The target is an aromatic ring hydroxylase from Candidatus Magasanikbacteria, possibly a single domain of it.

Target sequence: MKNIPNKEQIIERLETIIDPELSIDIYTMGLIYDIQILNKNDVKVIMTFTTPTCPVGPMLIGEVEKEIKVLGFKNVEVEITFEPMWTPPTELRVALGI

Starting minibinder: SRRRYFRQIDAMLEQIPPEEMESTLRRVERLIEQYGGTGVDPEALARLYVFRERLKRRIERAEAAAAQ

Modelled complex:
């Protein structure tokens, strides 16, 4: 049965995108705030960076768009927000000892 | 120190909402995999292993309570 790719499949693609500073995937880091599948062609991702001045931000946005398009979506909108500002998830704090 | 390490992990576990325990476990498994692949931070791995074990126990207790 052929269906529109689901949210879990999008998450799996996002888990392949590695933040170069921590060497941890951007989904596990908690950088993805929301994933909205609007229809069979369109996805919106609301995400953040560890800081507002993240120098690799444009590269990460490009990788998000690319990986979601691999699933067959034609249009990917990436919205960057710092409301709220990123804080590390509990499990990342455990790994970092903070 | 190990005493601070254990107290910190227990306190962190208590802050996880029940509905987030399974997704937290997924991310812990991903972190263990990524830290284990680099091999450069055995203390991070040790902390993650203890956290994972205790999180699994909390999930099991919640499931047992729901089944009573």
């Amino acid at each position: 049965m052929k269906n529109i790719p689901n949210k879990e499949q999008i998450i799996e693609r996002l888990e392949t995108i590695i933040d170069p500073e921590l060497s941890i995937d951007i989904y596990t880091m908690g950088l993805i705030y929301d994933i909205q599948i609007l229809n069979k062609n369109d996805v919106k991702v609301i995400m953040t960076f560890t800081t507002p001045t993240c120098p690799v931000g444009p590269m990460l946005i490009g990788e998000v768009e690319k990986e979601i398009k691999v699933l067959g979506f034609k249009n990917v909108e990436v919205e960057i927000t710092f409301e709220p500002m990123w804080t590390p998830p509990t499990e990342l704090r455990v790994a970092l000892g903070i | 120190s190990r005493r601070r390490y254990f107290r910190q992990i227990d306190a962190m576990l208590e802050q996880i909402p029940p509905e987030e325990m399974e997704s937290t476990l997924r991310r812990v498994e991903r972190l263990i995999e990524q830290y284990g692949g680099t091999g450069v931070d055995p203390e991070a791995l040790a902390r993650l292993y203890v956290f994972r074990e205790r999180l699994k126990r909390r999930i099991e207790r919640a499931e047992a309570a729901a089944a009573q």

No binder here has been made or tested; all structures and binding outcomes are computed predictions.

## Candidate 1

Problem: Is the binder predicted to bind better or worse after A44I?

Solution: Neither; it should be similar. In the binder's third helix, the larger Ile44 rests against target Ala95 just as alanine does, reaching no new partner. The starting design remains the running best.

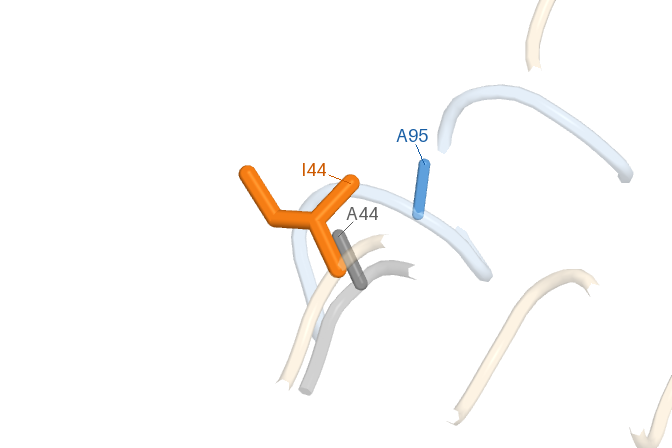
A44I beside target Ala95, with the old side chain gray, the new one orange and target residues blue. Here and below, any dashes link polar atoms that lie close in one sampled model; the text follows the consensus of the predictions, so the two can differ.

## Candidate 2

Problem: Does T24S leave predicted binding better or worse than the running best?

Solution: Much better. In the binder's second helix, Thr24 only grazes target Glu91, whereas Ser24 hydrogen-bonds to it. Shedding the methyl group may free the hydroxyl to face the carboxylate. Nearby, binder Arg27 gains a hydrogen bond to the backbone of target Thr28 and contact with Pro89. T24S is carried forward.

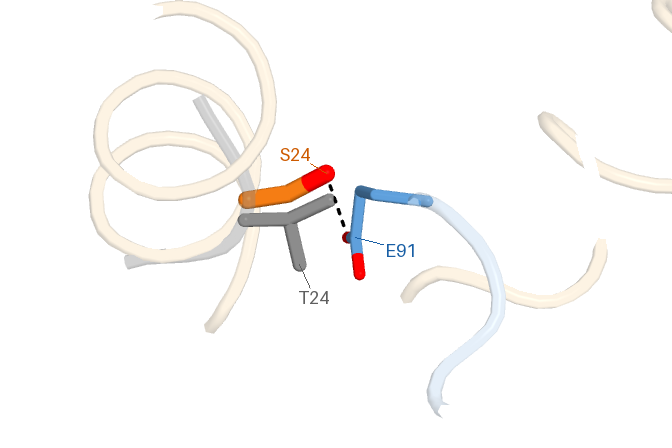
T24S beside target Glu91.

## Candidate 3

Problem: How do Y35F and A44I together change predicted affinity?

Solution: They raise it. Phe35, in the binder's second helix, keeps tyrosine's contacts with target Ile24 and Ala95 and adds Leu92. A ring without a hydroxyl plausibly suits this nonpolar patch. Ile44 still meets Ala95. Its earlier neutral result points toward Phe35, though Y35F is not tried alone. Both changes are kept.

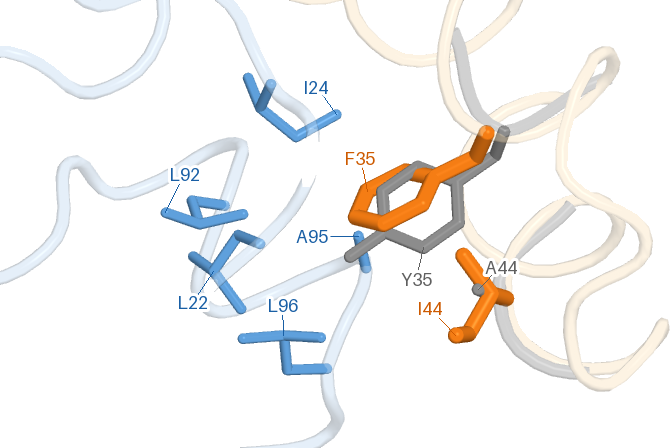
Y35F and A44I with target Leu22, Ile24, Leu92, Ala95 and Leu96.

## Candidate 4

Problem: Is the version with I16Y and R30H expected to be a better binder than the running best?

Solution: No, a far poorer one. Tyr16, in a binder loop, keeps contact with target Thr90 and adds a hydrogen bond to Glu91. In the second helix, His30 still touches target Glu15 and Thr28, but lacks arginine's salt bridge to Asp25 and hydrogen bond to the Glu15 backbone. Those losses may matter, but the pair cannot separate the causes.

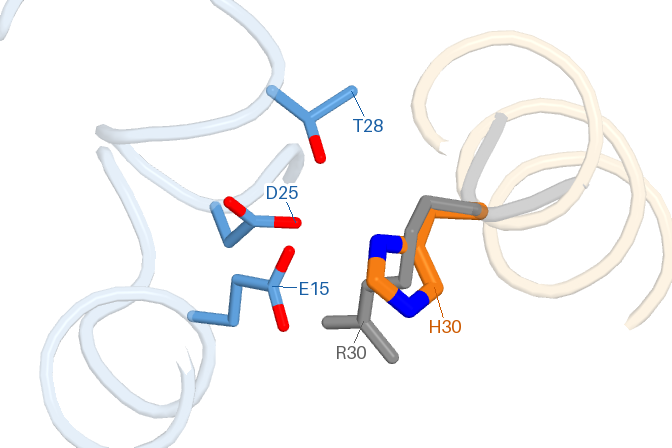
R30H with target Glu15, Asp25 and Thr28.

## Candidate 5

Problem: Would the R30Q variant be predicted to bind more weakly or more strongly?

Solution: Much more weakly. Binder Gln30 hydrogen-bonds to target Glu15 and touches Thr28, but loses the Glu15 backbone bond and the Asp25 salt bridge. Like histidine, glutamine is shorter than arginine and lacks its dependable positive charge, which this acidic patch seems to need. Arg30 stays.

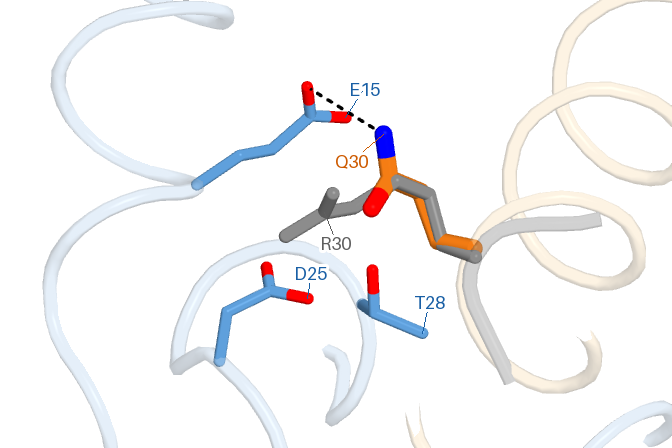
R30Q with target Glu15, Asp25 and Thr28.

## Candidate 6

Problem: Is A46D positive, negative or null for predicted affinity?

Solution: Positive. Neither alanine nor aspartate at this position in the binder's third helix keeps in contact with the target, so the contacts do not explain the gain. A46D joins the running best.

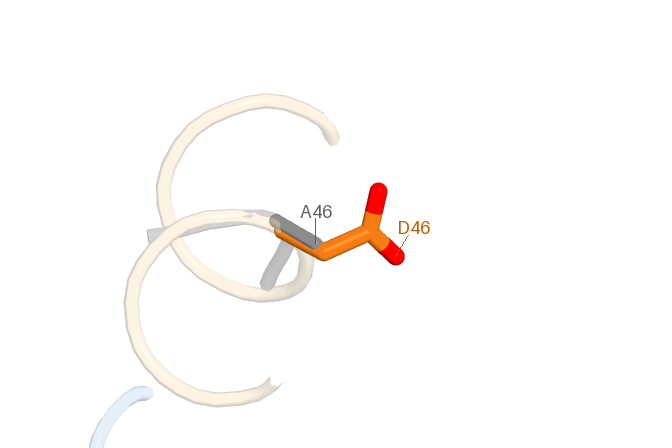
A46D, with no target residue close enough to draw.

## Candidate 7

Problem: Would the binder be expected to bind better or worse after R7A?

Solution: Neither; it should be similar. Position 7, in the binder's first helix, has no lasting hold on the target with either side chain, so this charge appears dispensable. The change is not kept.

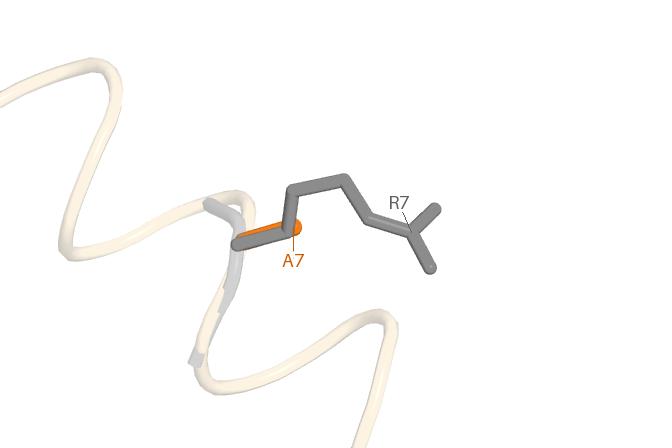
R7A, with no target residue near enough to show.

## Candidate 8

Problem: Do S24R and R47V leave modelled binding better or worse than the running best?

Solution: Far worse, and the complex cannot be reliably modelled. In the running best, Ser24 hydrogen-bonds to target Glu91. Arg47, in the binder's third helix, hydrogen-bonds to the backbone of target Val94 and Ala95 and lies against Val94 and Gly97. Valine's side chain cannot donate such bonds, and arginine may be too bulky at 24. Either change could be responsible.

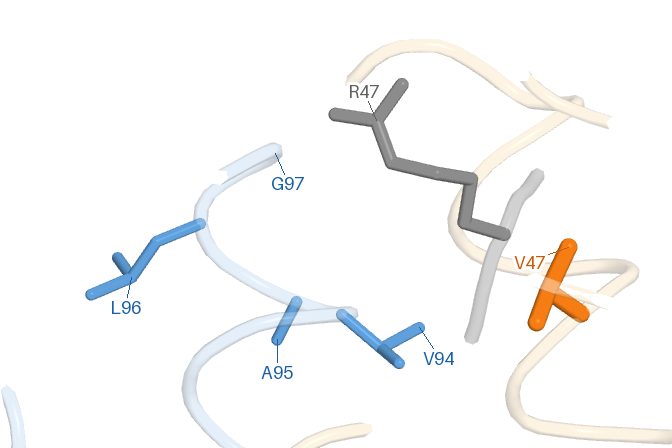
R47V with target Val94, Ala95, Leu96 and Gly97.

## Candidate 9

Problem: How do I16V and Q34Y affect predicted affinity?

Solution: They lower it. The shorter binder Val16 only skims target Thr90 and Glu91, and binder Met12 loses Thr90. Tyr34, in the second helix, reproduces glutamine's contacts with target Ile24 and Asp25, including hydrogen bonds to Asp25 and its backbone. Looser packing or the ring's bulk could be the cost. Neither change is kept.

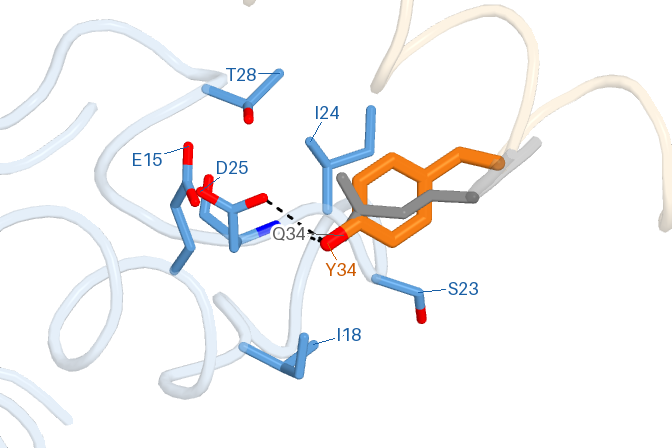
Q34Y with nearby target residues, including Ile24, Asp25 and Thr28.

## Candidate 10

Problem: Is the M12Q version predicted to be a better binder than the running best?

Solution: No, they are on par. Met12, in the binder's first helix, lies against target Thr90, Arg93 and Val94. Gln12 retains only Val94, and binder Gln15 loses its hydrogen bond to Arg93. These contacts apparently contribute little. Met12 stays.

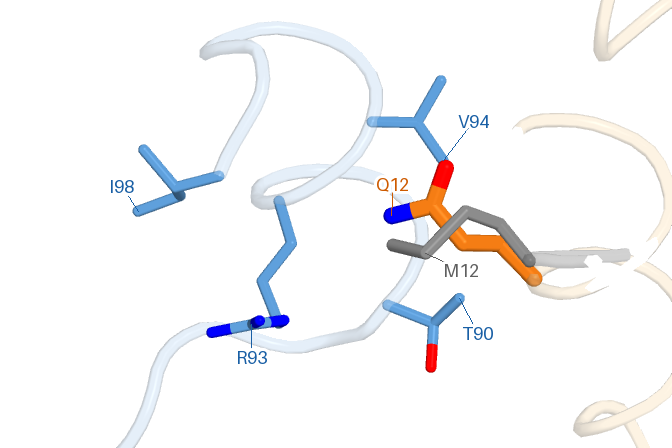
M12Q with target Thr90, Arg93, Val94 and Ile98.

## Candidate 11

Problem: Would the R47W variant be expected to bind more weakly or more strongly?

Solution: Much more weakly, with no trustworthy bound arrangement. Binder Arg47 reaches the backbone of target Val94 and Ala95 at a helix end, where exposed carbonyls welcome hydrogen-bond donors and positive charge. Rigid, neutral tryptophan probably cannot do the same, a reading that also fits the valine result. Arg47 stays.

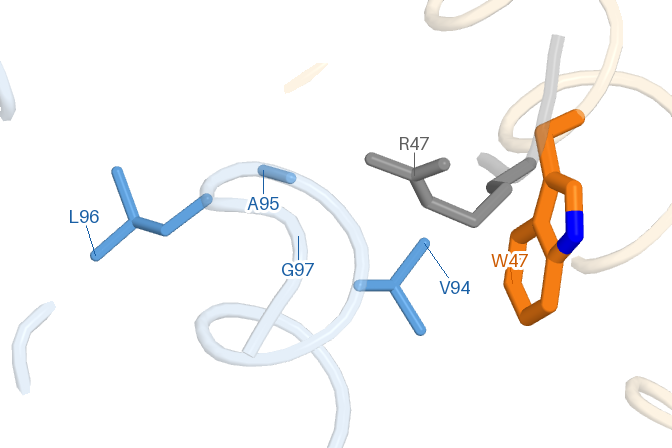
R47W with target Val94, Ala95, Leu96 and Gly97.

## Candidate 12

Problem: Does R27H rate as positive, negative or null for computed affinity?

Solution: Strongly negative. Binder His27 still touches target Thr28 and Glu91, but gives up arginine's Glu91 salt bridge, Thr28 backbone hydrogen bond and Pro89 contact. Binder Arg26 also loses its salt bridge to target Glu15. Histidine seems to lack the reach and charge needed here, and is not kept.

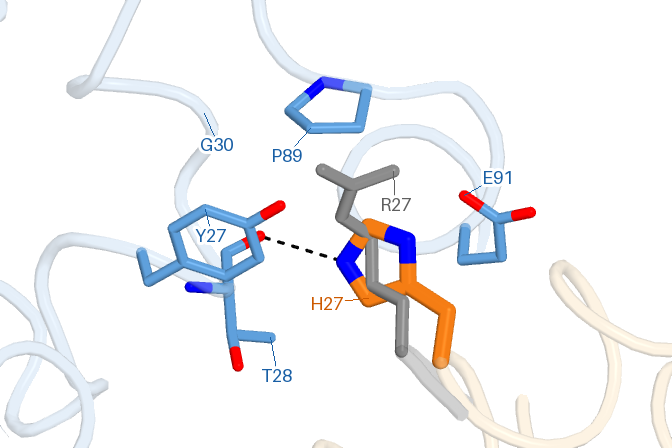
R27H with target Tyr27, Thr28, Gly30, Pro89 and Glu91.

## Candidate 13

Problem: Is predicted binding better or worse after T38S?

Solution: Neither; it should be similar. Thr38, in a binder loop, only brushes target Ser23, and the smaller serine loses even that. So faint a contact apparently matters little. The running best is unchanged.

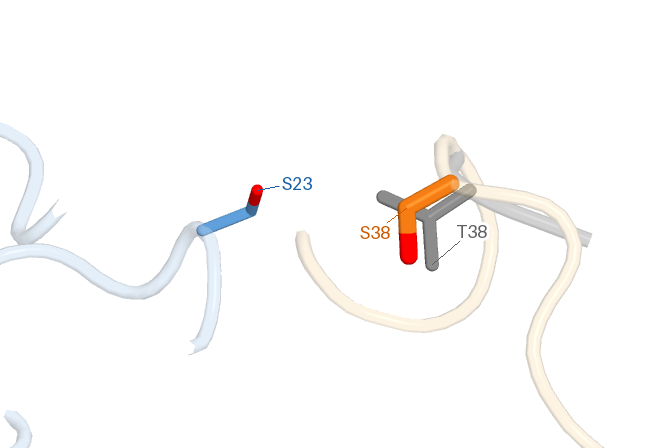
T38S beside target Ser23.

## Candidate 14

Problem: Do I16V and S23L leave predicted binding better or worse than the running best?

Solution: Neither; it looks about equal. Binder Val16 keeps its contact with target Thr90 this time. Leu23, in the second helix, reaches target Tyr27, which serine does not. Valine may be tolerated, casting suspicion on Tyr34 in candidate 9, or Leu23 may offset a loss. Neither change is kept.

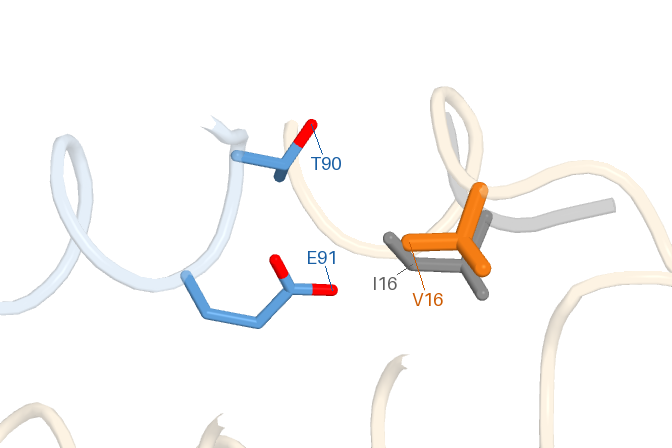
I16V with target Thr90 and Glu91.

## Candidate 15

Problem: How does R27S change predicted affinity?

Solution: It lowers it sharply. Binder Ser27 touches only target Glu91, with no salt bridge, and no longer reaches Thr28 or Pro89. As with histidine, a shorter side chain without a firm positive charge seems unable to span this site. Arg27 stays.

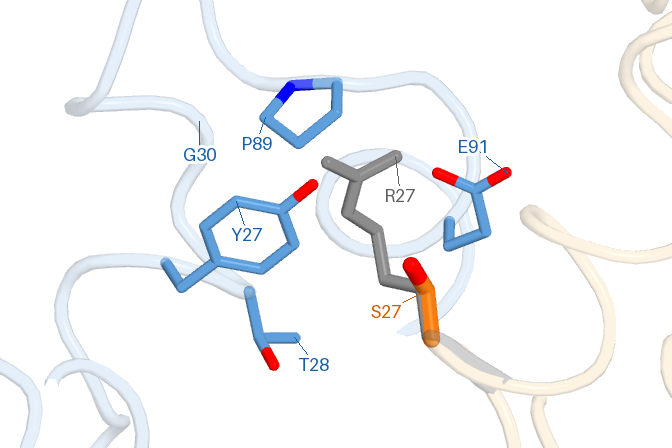
R27S with target Tyr27, Thr28, Gly30, Pro89 and Glu91.

## Candidate 16

Problem: Is the version with I16R and F35M modelled as a better binder than the running best?

Solution: No, a much poorer one. Binder Arg16 trades contact with target Thr90 for a salt bridge to Glu91. Binder Met35 keeps target Ile24 but loses Leu92 and Ala95. The new charge pair may not repay the lost nonpolar packing, though neither change is isolated. Both are dropped.

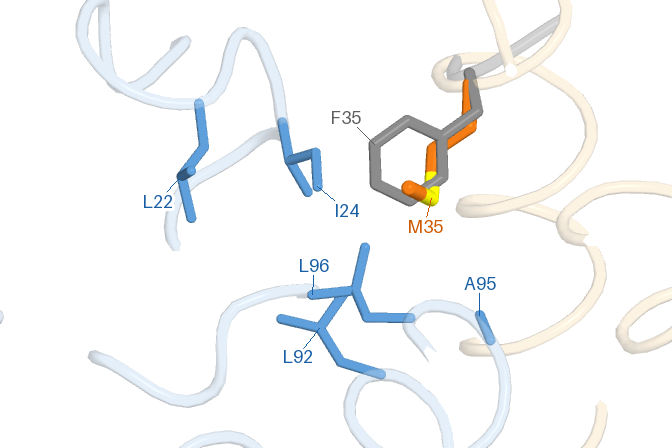
F35M with target Leu22, Ile24, Leu92, Ala95 and Leu96.

## Candidate 17

Problem: Would the T38L variant be predicted to bind more weakly or more strongly?

Solution: Probably neither. Binder Leu38 sits more fully against target Ser23 than threonine does, but a small polar partner likely offers leucine little. With serine also neutral, this loop position looks tolerant. Thr38 stays.

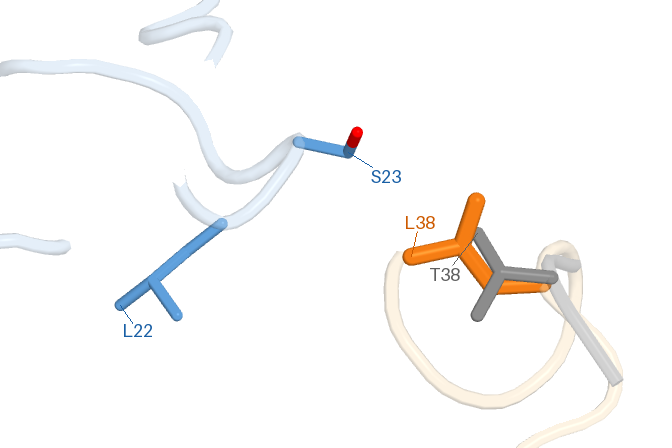
T38L with target Leu22 and Ser23.

## Candidate 18

Problem: Are R27I and F51R together positive, negative or null for predicted affinity?

Solution: Strongly negative, and no dependable complex emerges. Isoleucine cannot supply binder Arg27's salt bridge to target Glu91 or its hydrogen bond to Thr28. In the third helix, a charged side chain replaces the Phe51 ring that rests on target Glu91 and Val94. Earlier results suggest that losing Arg27 could suffice, so the effect of F51R is unknown. Neither is kept.

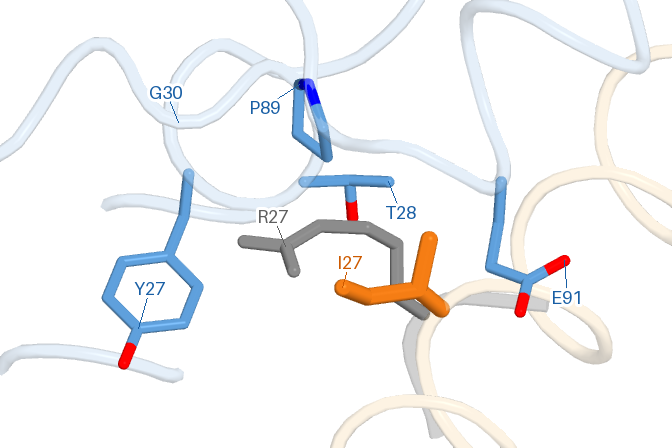
R27I with target Tyr27, Thr28, Gly30, Pro89 and Glu91.

## The overall best design

Candidate 6 is the overall best, carrying T24S, Y35F, A44I and A46D. It has a confidently modelled interface and is predicted to bind far better than the start.

Final sequence: SRRRYFRQIDAMLEQIPPEEMESSLRRVERLIEQFGGTGVDPEILDRLYVFRERLKRRIERAEAAAAQ

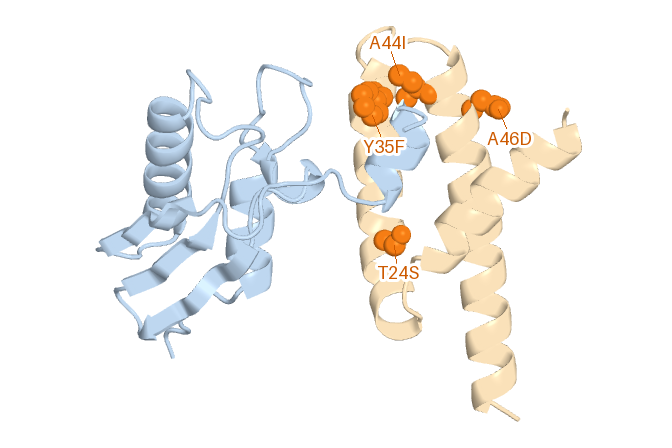
The final complex, with the target pale blue, the binder pale orange and side chains that differ from the start as orange spheres.

## What this target wants

The predictions favor long, positive side chains at three binder positions: Arg27 for target Glu91 and the Thr28 backbone, Arg30 for target Asp25 and the Glu15 backbone, and Arg47 for the backbone of target Val94 and Ala95. Every candidate replacing one of these arginines is predicted to bind far worse.

They also favor a small hydrogen-bonding serine at binder position 24, facing target Glu91, and probably a nonpolar ring at 35, covering target Ile24, Leu92 and Ala95. Binder Leu31, Leu48 and Phe51 add packing, though none is changed alone. Binder Gln34 and Ile16 are the cautious choices, and Asp46 helps for reasons the contacts do not reveal.

Binder positions 7, 12 and 38 tolerate the changes tried. The predictions argue against shortening or neutralizing the key arginines, and against assuming that an extra contact will make up for losing an established one.